# Shaping a minibinder against ribonuclease VapC

The starting design is a 73-residue helical minibinder that lays its second helix across a mostly helical surface of ribonuclease VapC from Spirochaetales.

Target sequence: MEYLCDTNVVGELMRREPDPRLLQWFRTMDRVFISVITVEETLFGLRRKGLVHKEAWFRRFLLGAAEVVPVDGETAAWAGERRGEHAAAGMTRTQADALIAACAWRRGLVVATRNVRDFEGYGLPVFNPFDQR

Starting binder: DDEDLLEELLEFLEEEGESVLVEIIIGFFMIFEFENFEEFLEFARRNPEFFDDILEGFRRWRRRNRGRRRRRR

A model of the two together, with the target as the first chain:
């Protein structure tokens, strides 16, 4: 199984005491995927707070352990269609989450997230690495 | 000596090559700036299942490299 990690999963790795369940899950990974959207969100948050050591690590992690999934035209179209369908059905989705889901769809990946509810309804497999047995 | 052990551990991790596990461990060094090996071990004891295999590999790596260095001197 290959996973696309959302922004909160990446952020947990940089905490002083990362959740042990997340660390155990990463032990099993050959590689991880992250959306280009997560790259933007993560660097925005780190730069905004002046967290220079975490920023340096994240850039190393991108080069050595992660595969970045871009948003091409088909990915953007799928995200817009799904978000539009959800809005028409009364479910408000953020643009960022829809694009992250679309990156996972484009590459056939499982979405790894703490917030399973934010990614339900896209017809994608979703996994919470913080709630494992 | 503890500084030497930290440097040896980082050398071992870089030689282990590209993996999610290795990059996460290297990241802890970059973020937390451990001052000595004992400080790293205290951190590692909080997550033994994550660290045990890599630390065992490090001990084996150290034994192989010490023997080689002694023979070559």

Along that helix, binder Val20, Ile24, Phe28, Met30 and Ile31 meet largely nonpolar target residues. Salt bridges join binder Glu14 and Glu23 to target Arg60, binder Arg46 to target Glu17, and binder Asp53 to target Arg27. All structures and effects on binding described here are computer predictions, not laboratory measurements.

## The second helix and the loop after it

Q: Binder Ile26 rests against target Arg60, and binder Phe32 against target Arg15 and Arg16. What do Ile26Glu and Phe32Asp do in step 1?

A: The pair ranks worse than the starting design, which remains the running best. No reliable pose emerges. Nonpolar contact with these arginines may matter more than opposite charge, though neither mutation is tested alone.

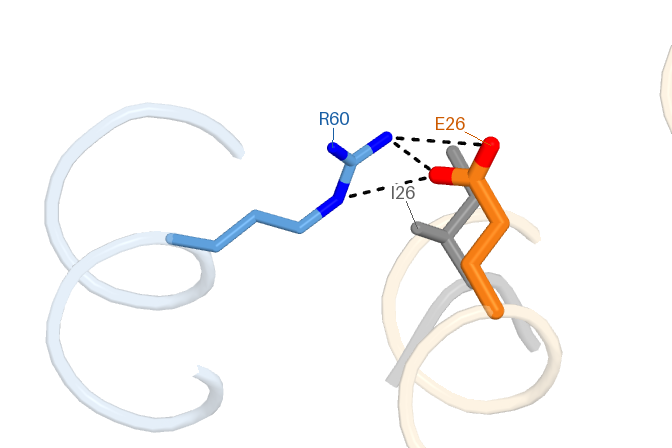
Ile26Glu beside target Arg60, with the old side chain gray, the new one orange and the target blue. Here and below, any dashes link polar atoms that lie close in one sampled model; the text goes by what most predictions agree on, which may be fewer bonds.

Q: Step 2 combines Val20Phe and Glu33His. Binder Val20 touches target Phe26, Met29, Arg31 and Val32, while binder Glu33 touches and hydrogen-bonds to target His53. How does the pair fare?

A: It ranks about the same and is not kept. The phenylalanine also reaches target Asp30 and Ala65, and the histidine preserves the hydrogen bond. Other contacts come and go, perhaps cancelling any benefit.

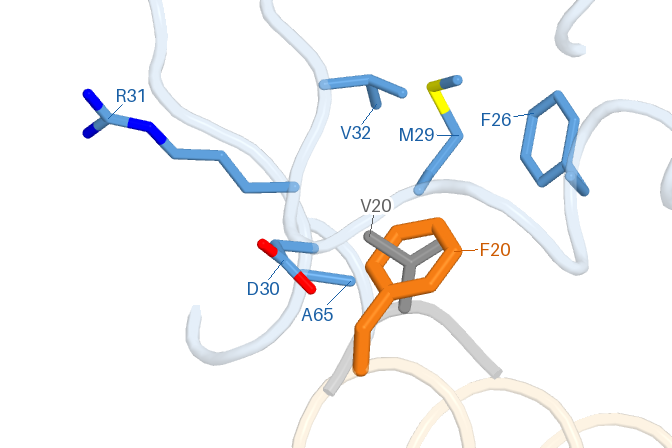
Val20Phe among target Phe26, Met29, Asp30, Arg31, Val32 and Ala65.

Q: What if step 3 uses Ile26Asp and Phe32Asp, again replacing the side chains that lie on target Arg60, Arg15 and Arg16?

A: This is predicted to diminish binding, and the binder's placement becomes uncertain. Aspartate offers little nonpolar surface and favors helices poorly, either of which could contribute.

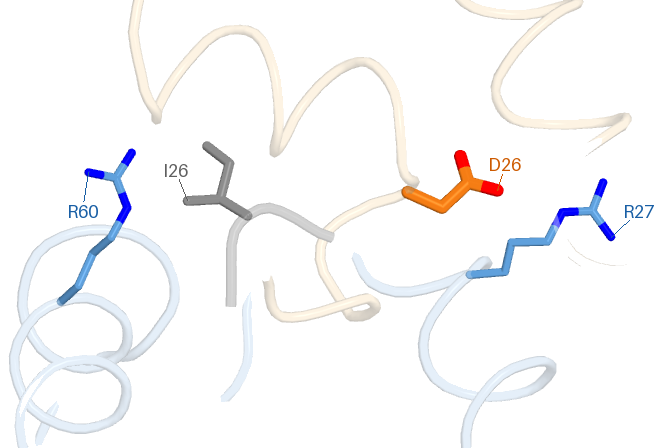
Ile26Asp, overlaid on the earlier pose, with target Arg27 and Arg60.

Q: Step 4 makes Glu33Leu, changing the binder's hydrogen-bond partner for target His53. What follows?

A: The design ranks worse, with no dependable pose. Glutamate and histidine can both hydrogen-bond through their side chains and leucine cannot, so this site probably wants a polar group.

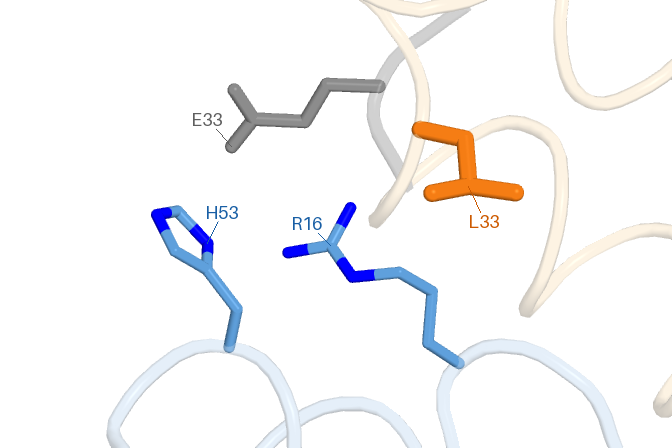
Glu33Leu near target Arg16 and His53.

Q: Binder Glu23 forms a salt bridge with target Arg60, makes a backbone hydrogen bond to target Trp57, and touches target Gly64 and Ala65. What does Glu23Tyr do in step 5?

A: It is predicted to diminish binding, and its new contacts are uncertain. Tyrosine lacks the negative charge that suits the arginine, and its ring may fit poorly against the target helix.

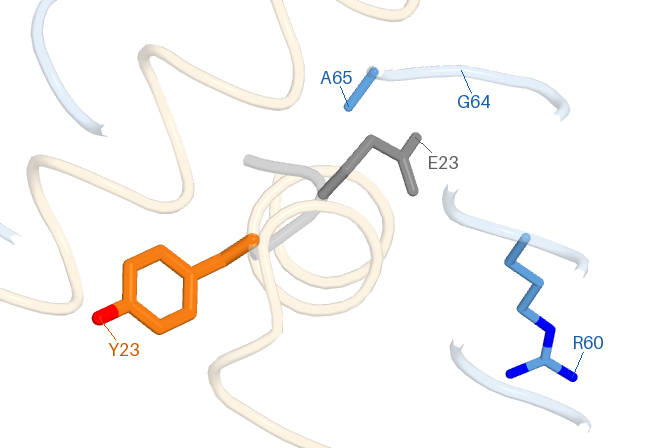
Glu23Tyr with target Arg60, Gly64 and Ala65.

Q: Step 6 repeats Glu23Tyr beside target Arg60 and adds Phe28Trp, where the old ring touches target Pro18 and Leu23. How do they do together?

A: They rank worse than the running best and yield no trustworthy pose. The tyrosine is already unfavorable alone, so the tryptophan's effect remains unknown.

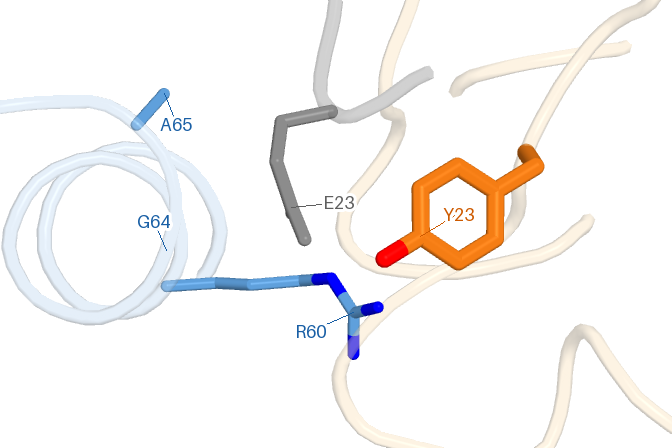
Glu23Tyr, superimposed on the earlier pose, beside target Arg60, Gly64 and Ala65.

Q: In step 7, Phe32Leu replaces the ring on target Arg15 and Arg16, and Glu33Ile replaces the acid on target His53. What is the result?

A: The variant ranks worse and cannot be placed reliably. Losing the polar side chain at binder position 33 could be enough, as step 4 suggests.

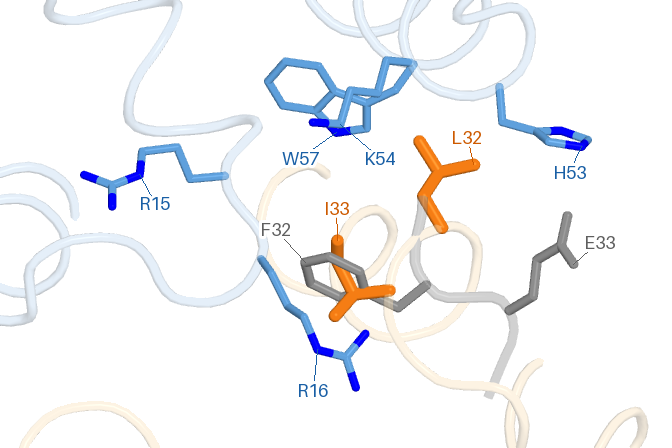
Phe32Leu and Glu33Ile with target Arg15, Arg16, His53, Lys54 and Trp57.

Q: What happens in step 8, when Glu23Arg reverses the charge paired with target Arg60?

A: The mutation is predicted to diminish binding, leaving the pose unresolved. Repulsion is plausible, and since tyrosine also ranks worse here, the shared cause is probably the missing salt bridge.

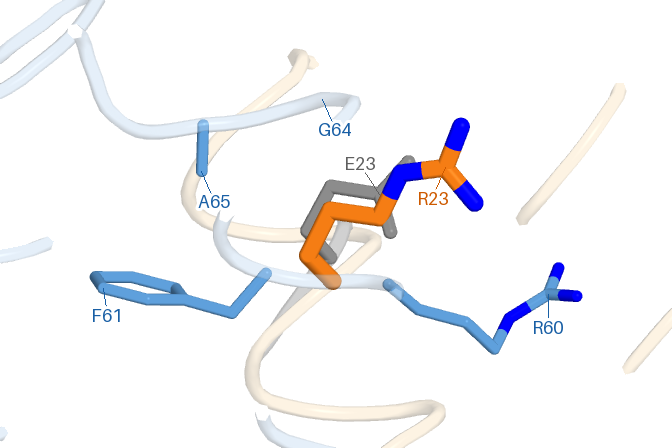
Glu23Arg near target Arg60, Phe61, Gly64 and Ala65.

## The central helix and its flanks

Q: On the fourth helix, binder Phe50 leans on target Leu23 and Arg27. How does Phe50Leu fare in step 9?

A: It is predicted to boost binding and enters the running best. Leucine keeps both contacts and adds target Gln24. Elsewhere, binder Glu18 gains a hydrogen bond to the backbone of target Thr28, and binder Ser19 meets target Asp30. The smaller side chain may let this flank settle closer.

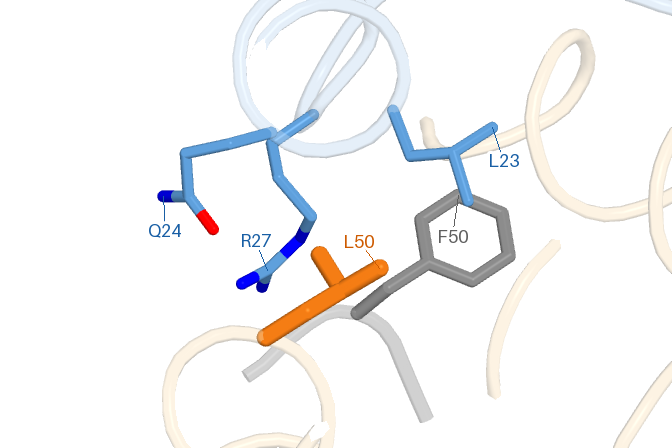
Phe50Leu against target Leu23, Gln24 and Arg27.

Q: Binder Met30 lies against target Ala56 and Trp57. What does Met30Pro bring in step 10?

A: The design ranks far worse, without a credible pose. Proline lacks the backbone hydrogen-bond donor a helix needs, so it likely distorts the second helix while also removing methionine's reach.

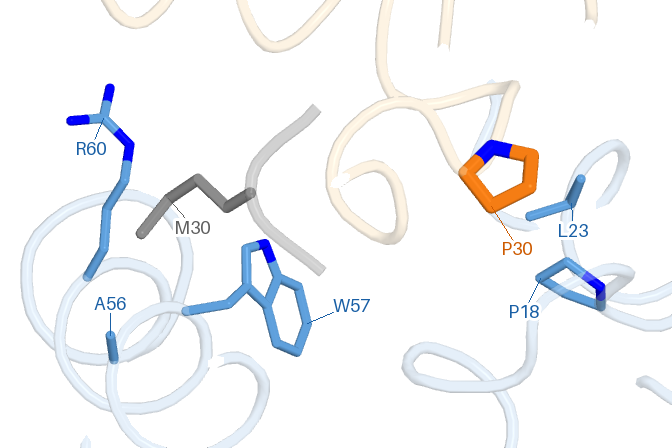
Met30Pro, laid onto the earlier pose, with target residues including Ala56, Trp57 and Arg60.

Q: Binder Glu18, in a loop, has a salt bridge with target Arg27 and a hydrogen bond to the backbone of target Thr28. What about Glu18Leu in step 11?

A: It ranks worse. Leucine only grazes target Arg27, and binder Val20 loses its backbone hydrogen bond with target Met29. A nonpolar side chain seems ill suited to this polar edge.

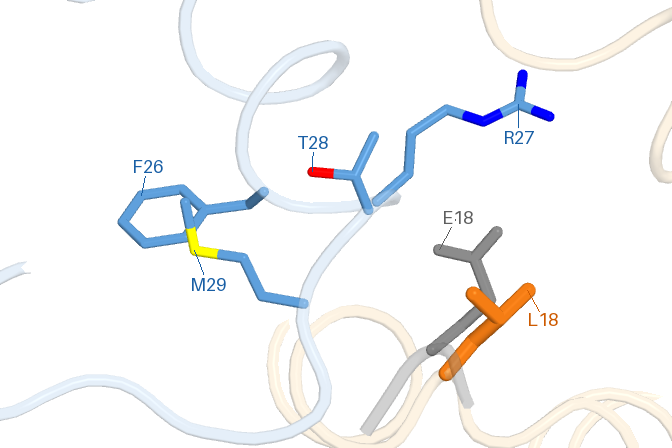
Glu18Leu beside target Phe26, Arg27, Thr28 and Met29.

Q: Step 12 makes Ile31Lys, where the isoleucine nestles among target Met14, Lys54 and Trp57. How does it compare?

A: It is predicted to diminish binding greatly, and no clear pose is found. Lysine probably pays for bringing a charge into a mostly nonpolar site beside another lysine.

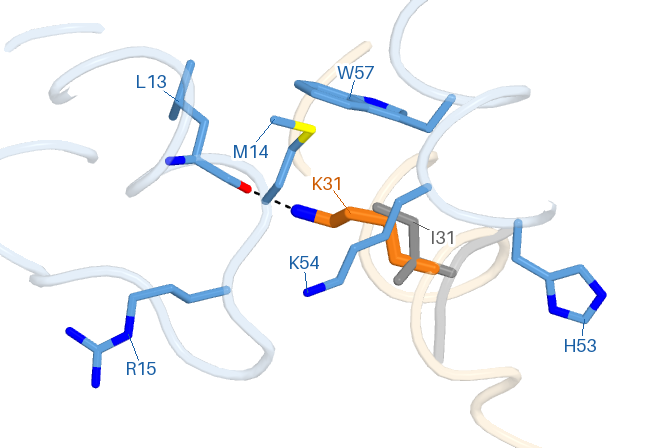
Ile31Lys among target residues including Met14, Lys54 and Trp57.

Q: Binder Gly17 shares a backbone hydrogen bond with target Met29, and binder Phe32 now touches target Met14, Arg15 and Arg16. What do Gly17Tyr and Phe32Glu do in step 13?

A: Together they rank worse. The tyrosine hydrogen-bonds to target Arg27 and the new glutamate pairs with target Arg16, but the ring's broader contact is gone. Binder Glu18 also loses its salt bridge and approaches the like-charged target Asp30. Either mutation could be responsible.

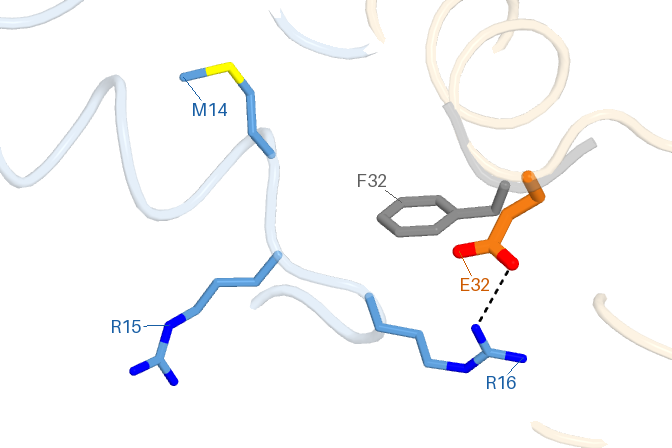
Phe32Glu with target Met14, Arg15 and Arg16.

Q: Step 14 makes Glu18Arg, replacing the acid that engages target Arg27 and Thr28. Where does it rank?

A: It ranks better and is carried forward with Phe50Leu. The arginine sits near the like-charged target Arg27, so its own contacts do not explain the gain. A loop adjustment might: binder Gly17 gains a backbone hydrogen bond with target Asp30, and binder Val20 reaches target Ala65.

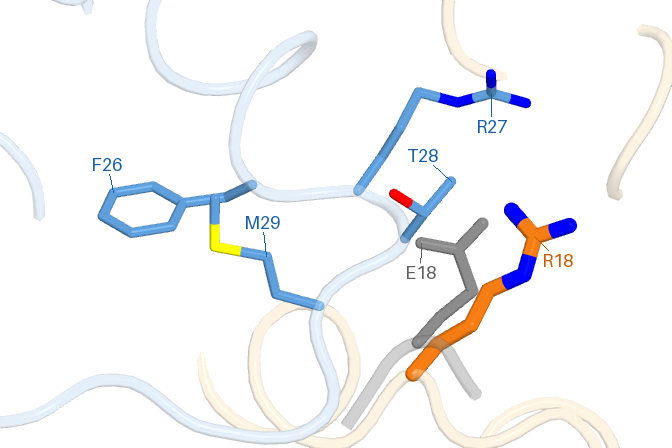
Glu18Arg beside target Phe26, Arg27, Thr28 and Met29.

## The rim from target Pro18 to Asp30

Q: Binder Asn47 has no consistent target contact, while binder Asp53 pairs with target Arg27. What comes of Asn47Tyr and Asp53Pro in step 15?

A: The pair is predicted to boost binding, and both join the running best. The tyrosine hydrogen-bonds to the backbone of target Pro18 and covers target Pro20 and Leu23, while the proline makes no lasting contact. The added packing may outweigh the lost salt bridge, but the two effects are not separated.

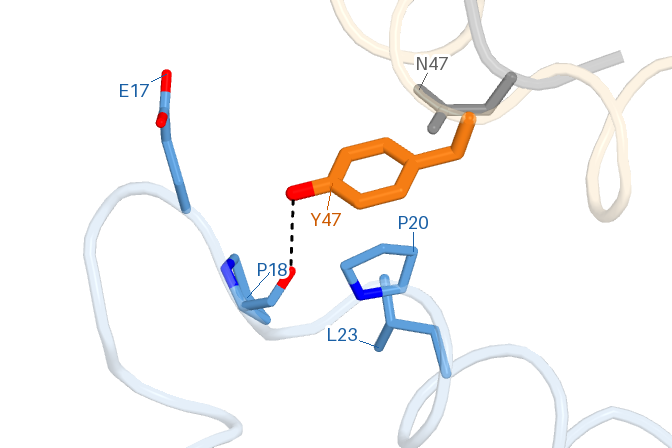
Asn47Tyr with target Glu17, Pro18, Pro20 and Leu23.

Q: Step 16 pairs Glu33Leu with Tyr47Trp, changing the side chains that hydrogen-bond to target His53 and Pro18. What is the effect?

A: The design ranks far worse and has no convincing pose. Glu33Leu is unfavorable alone in step 4, and losing the tyrosine hydroxyl may add to the cost.

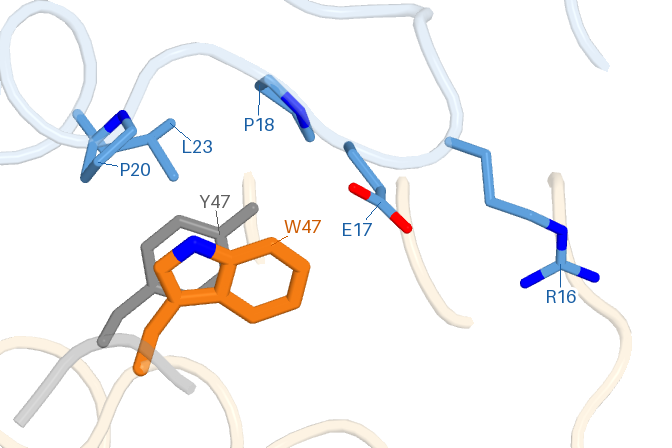
Tyr47Trp near target Arg16, Glu17, Pro18, Pro20 and Leu23.

Q: Binder Leu50 now touches target Leu23 and Arg27 and has a backbone hydrogen bond to target Gln24. What does Leu50Phe do in step 17?

A: Restoring the ring is predicted to diminish binding. It keeps the packing partners but loses the hydrogen bond, and binder Ser19 loses contacts with target Met29 and Asp30. As in step 9, leucine appears to seat this flank better.

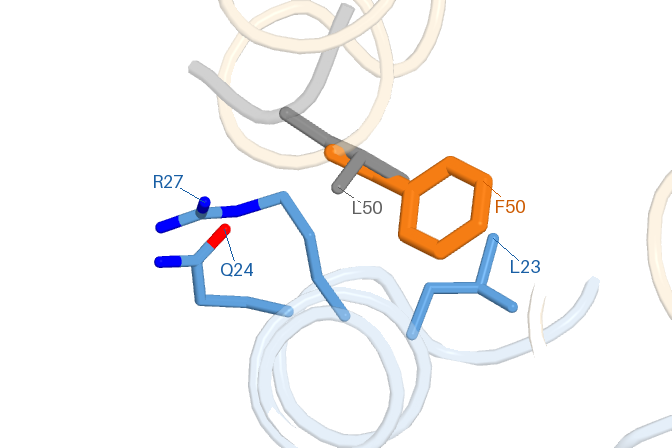
Leu50Phe against target Leu23, Gln24 and Arg27.

Q: Binder Ser19 shares a backbone hydrogen bond with target Met29 and also hydrogen-bonds to target Asp30. How does Ser19Pro fare in step 18?

A: It ranks worse. Proline still touches target Asp30 but makes neither bond, probably because it has no backbone amide hydrogen and no hydroxyl.

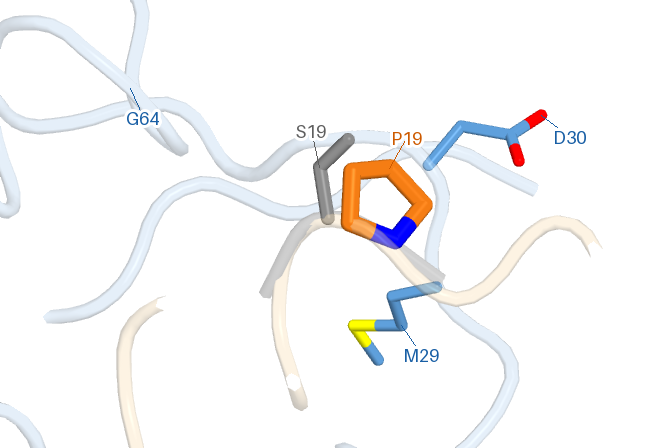
Ser19Pro with target Met29, Asp30 and Gly64.

## The whole interface

The overall best design comes from step 15 and ranks far better than the start. It carries Glu18Arg, Asn47Tyr, Phe50Leu and Asp53Pro, and its interface is predicted with confidence.

Final binder: DDEDLLEELLEFLEEEGRSVLVEIIIGFFMIFEFENFEEFLEFARRYPELFDPILEGFRRWRRRNRGRRRRRR

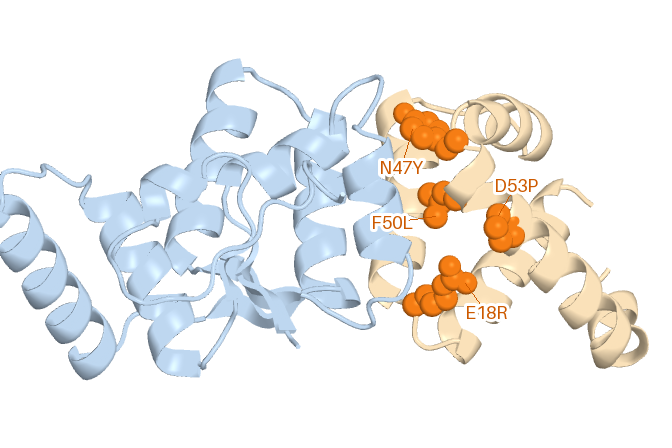
The final complex, with the target pale blue, the binder pale orange and the side chains that differ from the start as orange spheres.

The predictions favor an intact second helix, with nonpolar binder Val20 and Ile24 on target Phe26, and binder Met30 and Ile31 on target Trp57. They also favor an acid at binder position 23 for target Arg60 and a hydrogen-bonding side chain at position 33 for target His53.

At the rim, the preferred binder residues are Arg18 over glutamate or leucine, Ser19 for its hydrogen bonds, and Leu50 over phenylalanine. Binder Tyr47, introduced together with Pro53, extends the interface over target Pro20 and Leu23.

On the binder, the predictions argue against proline at 19 or 30, lysine at 31, tyrosine or arginine at 23, and aliphatic side chains at 33. Acids at 26 and 32 also look unfavorable despite the nearby target arginines, although they are only tried in combinations.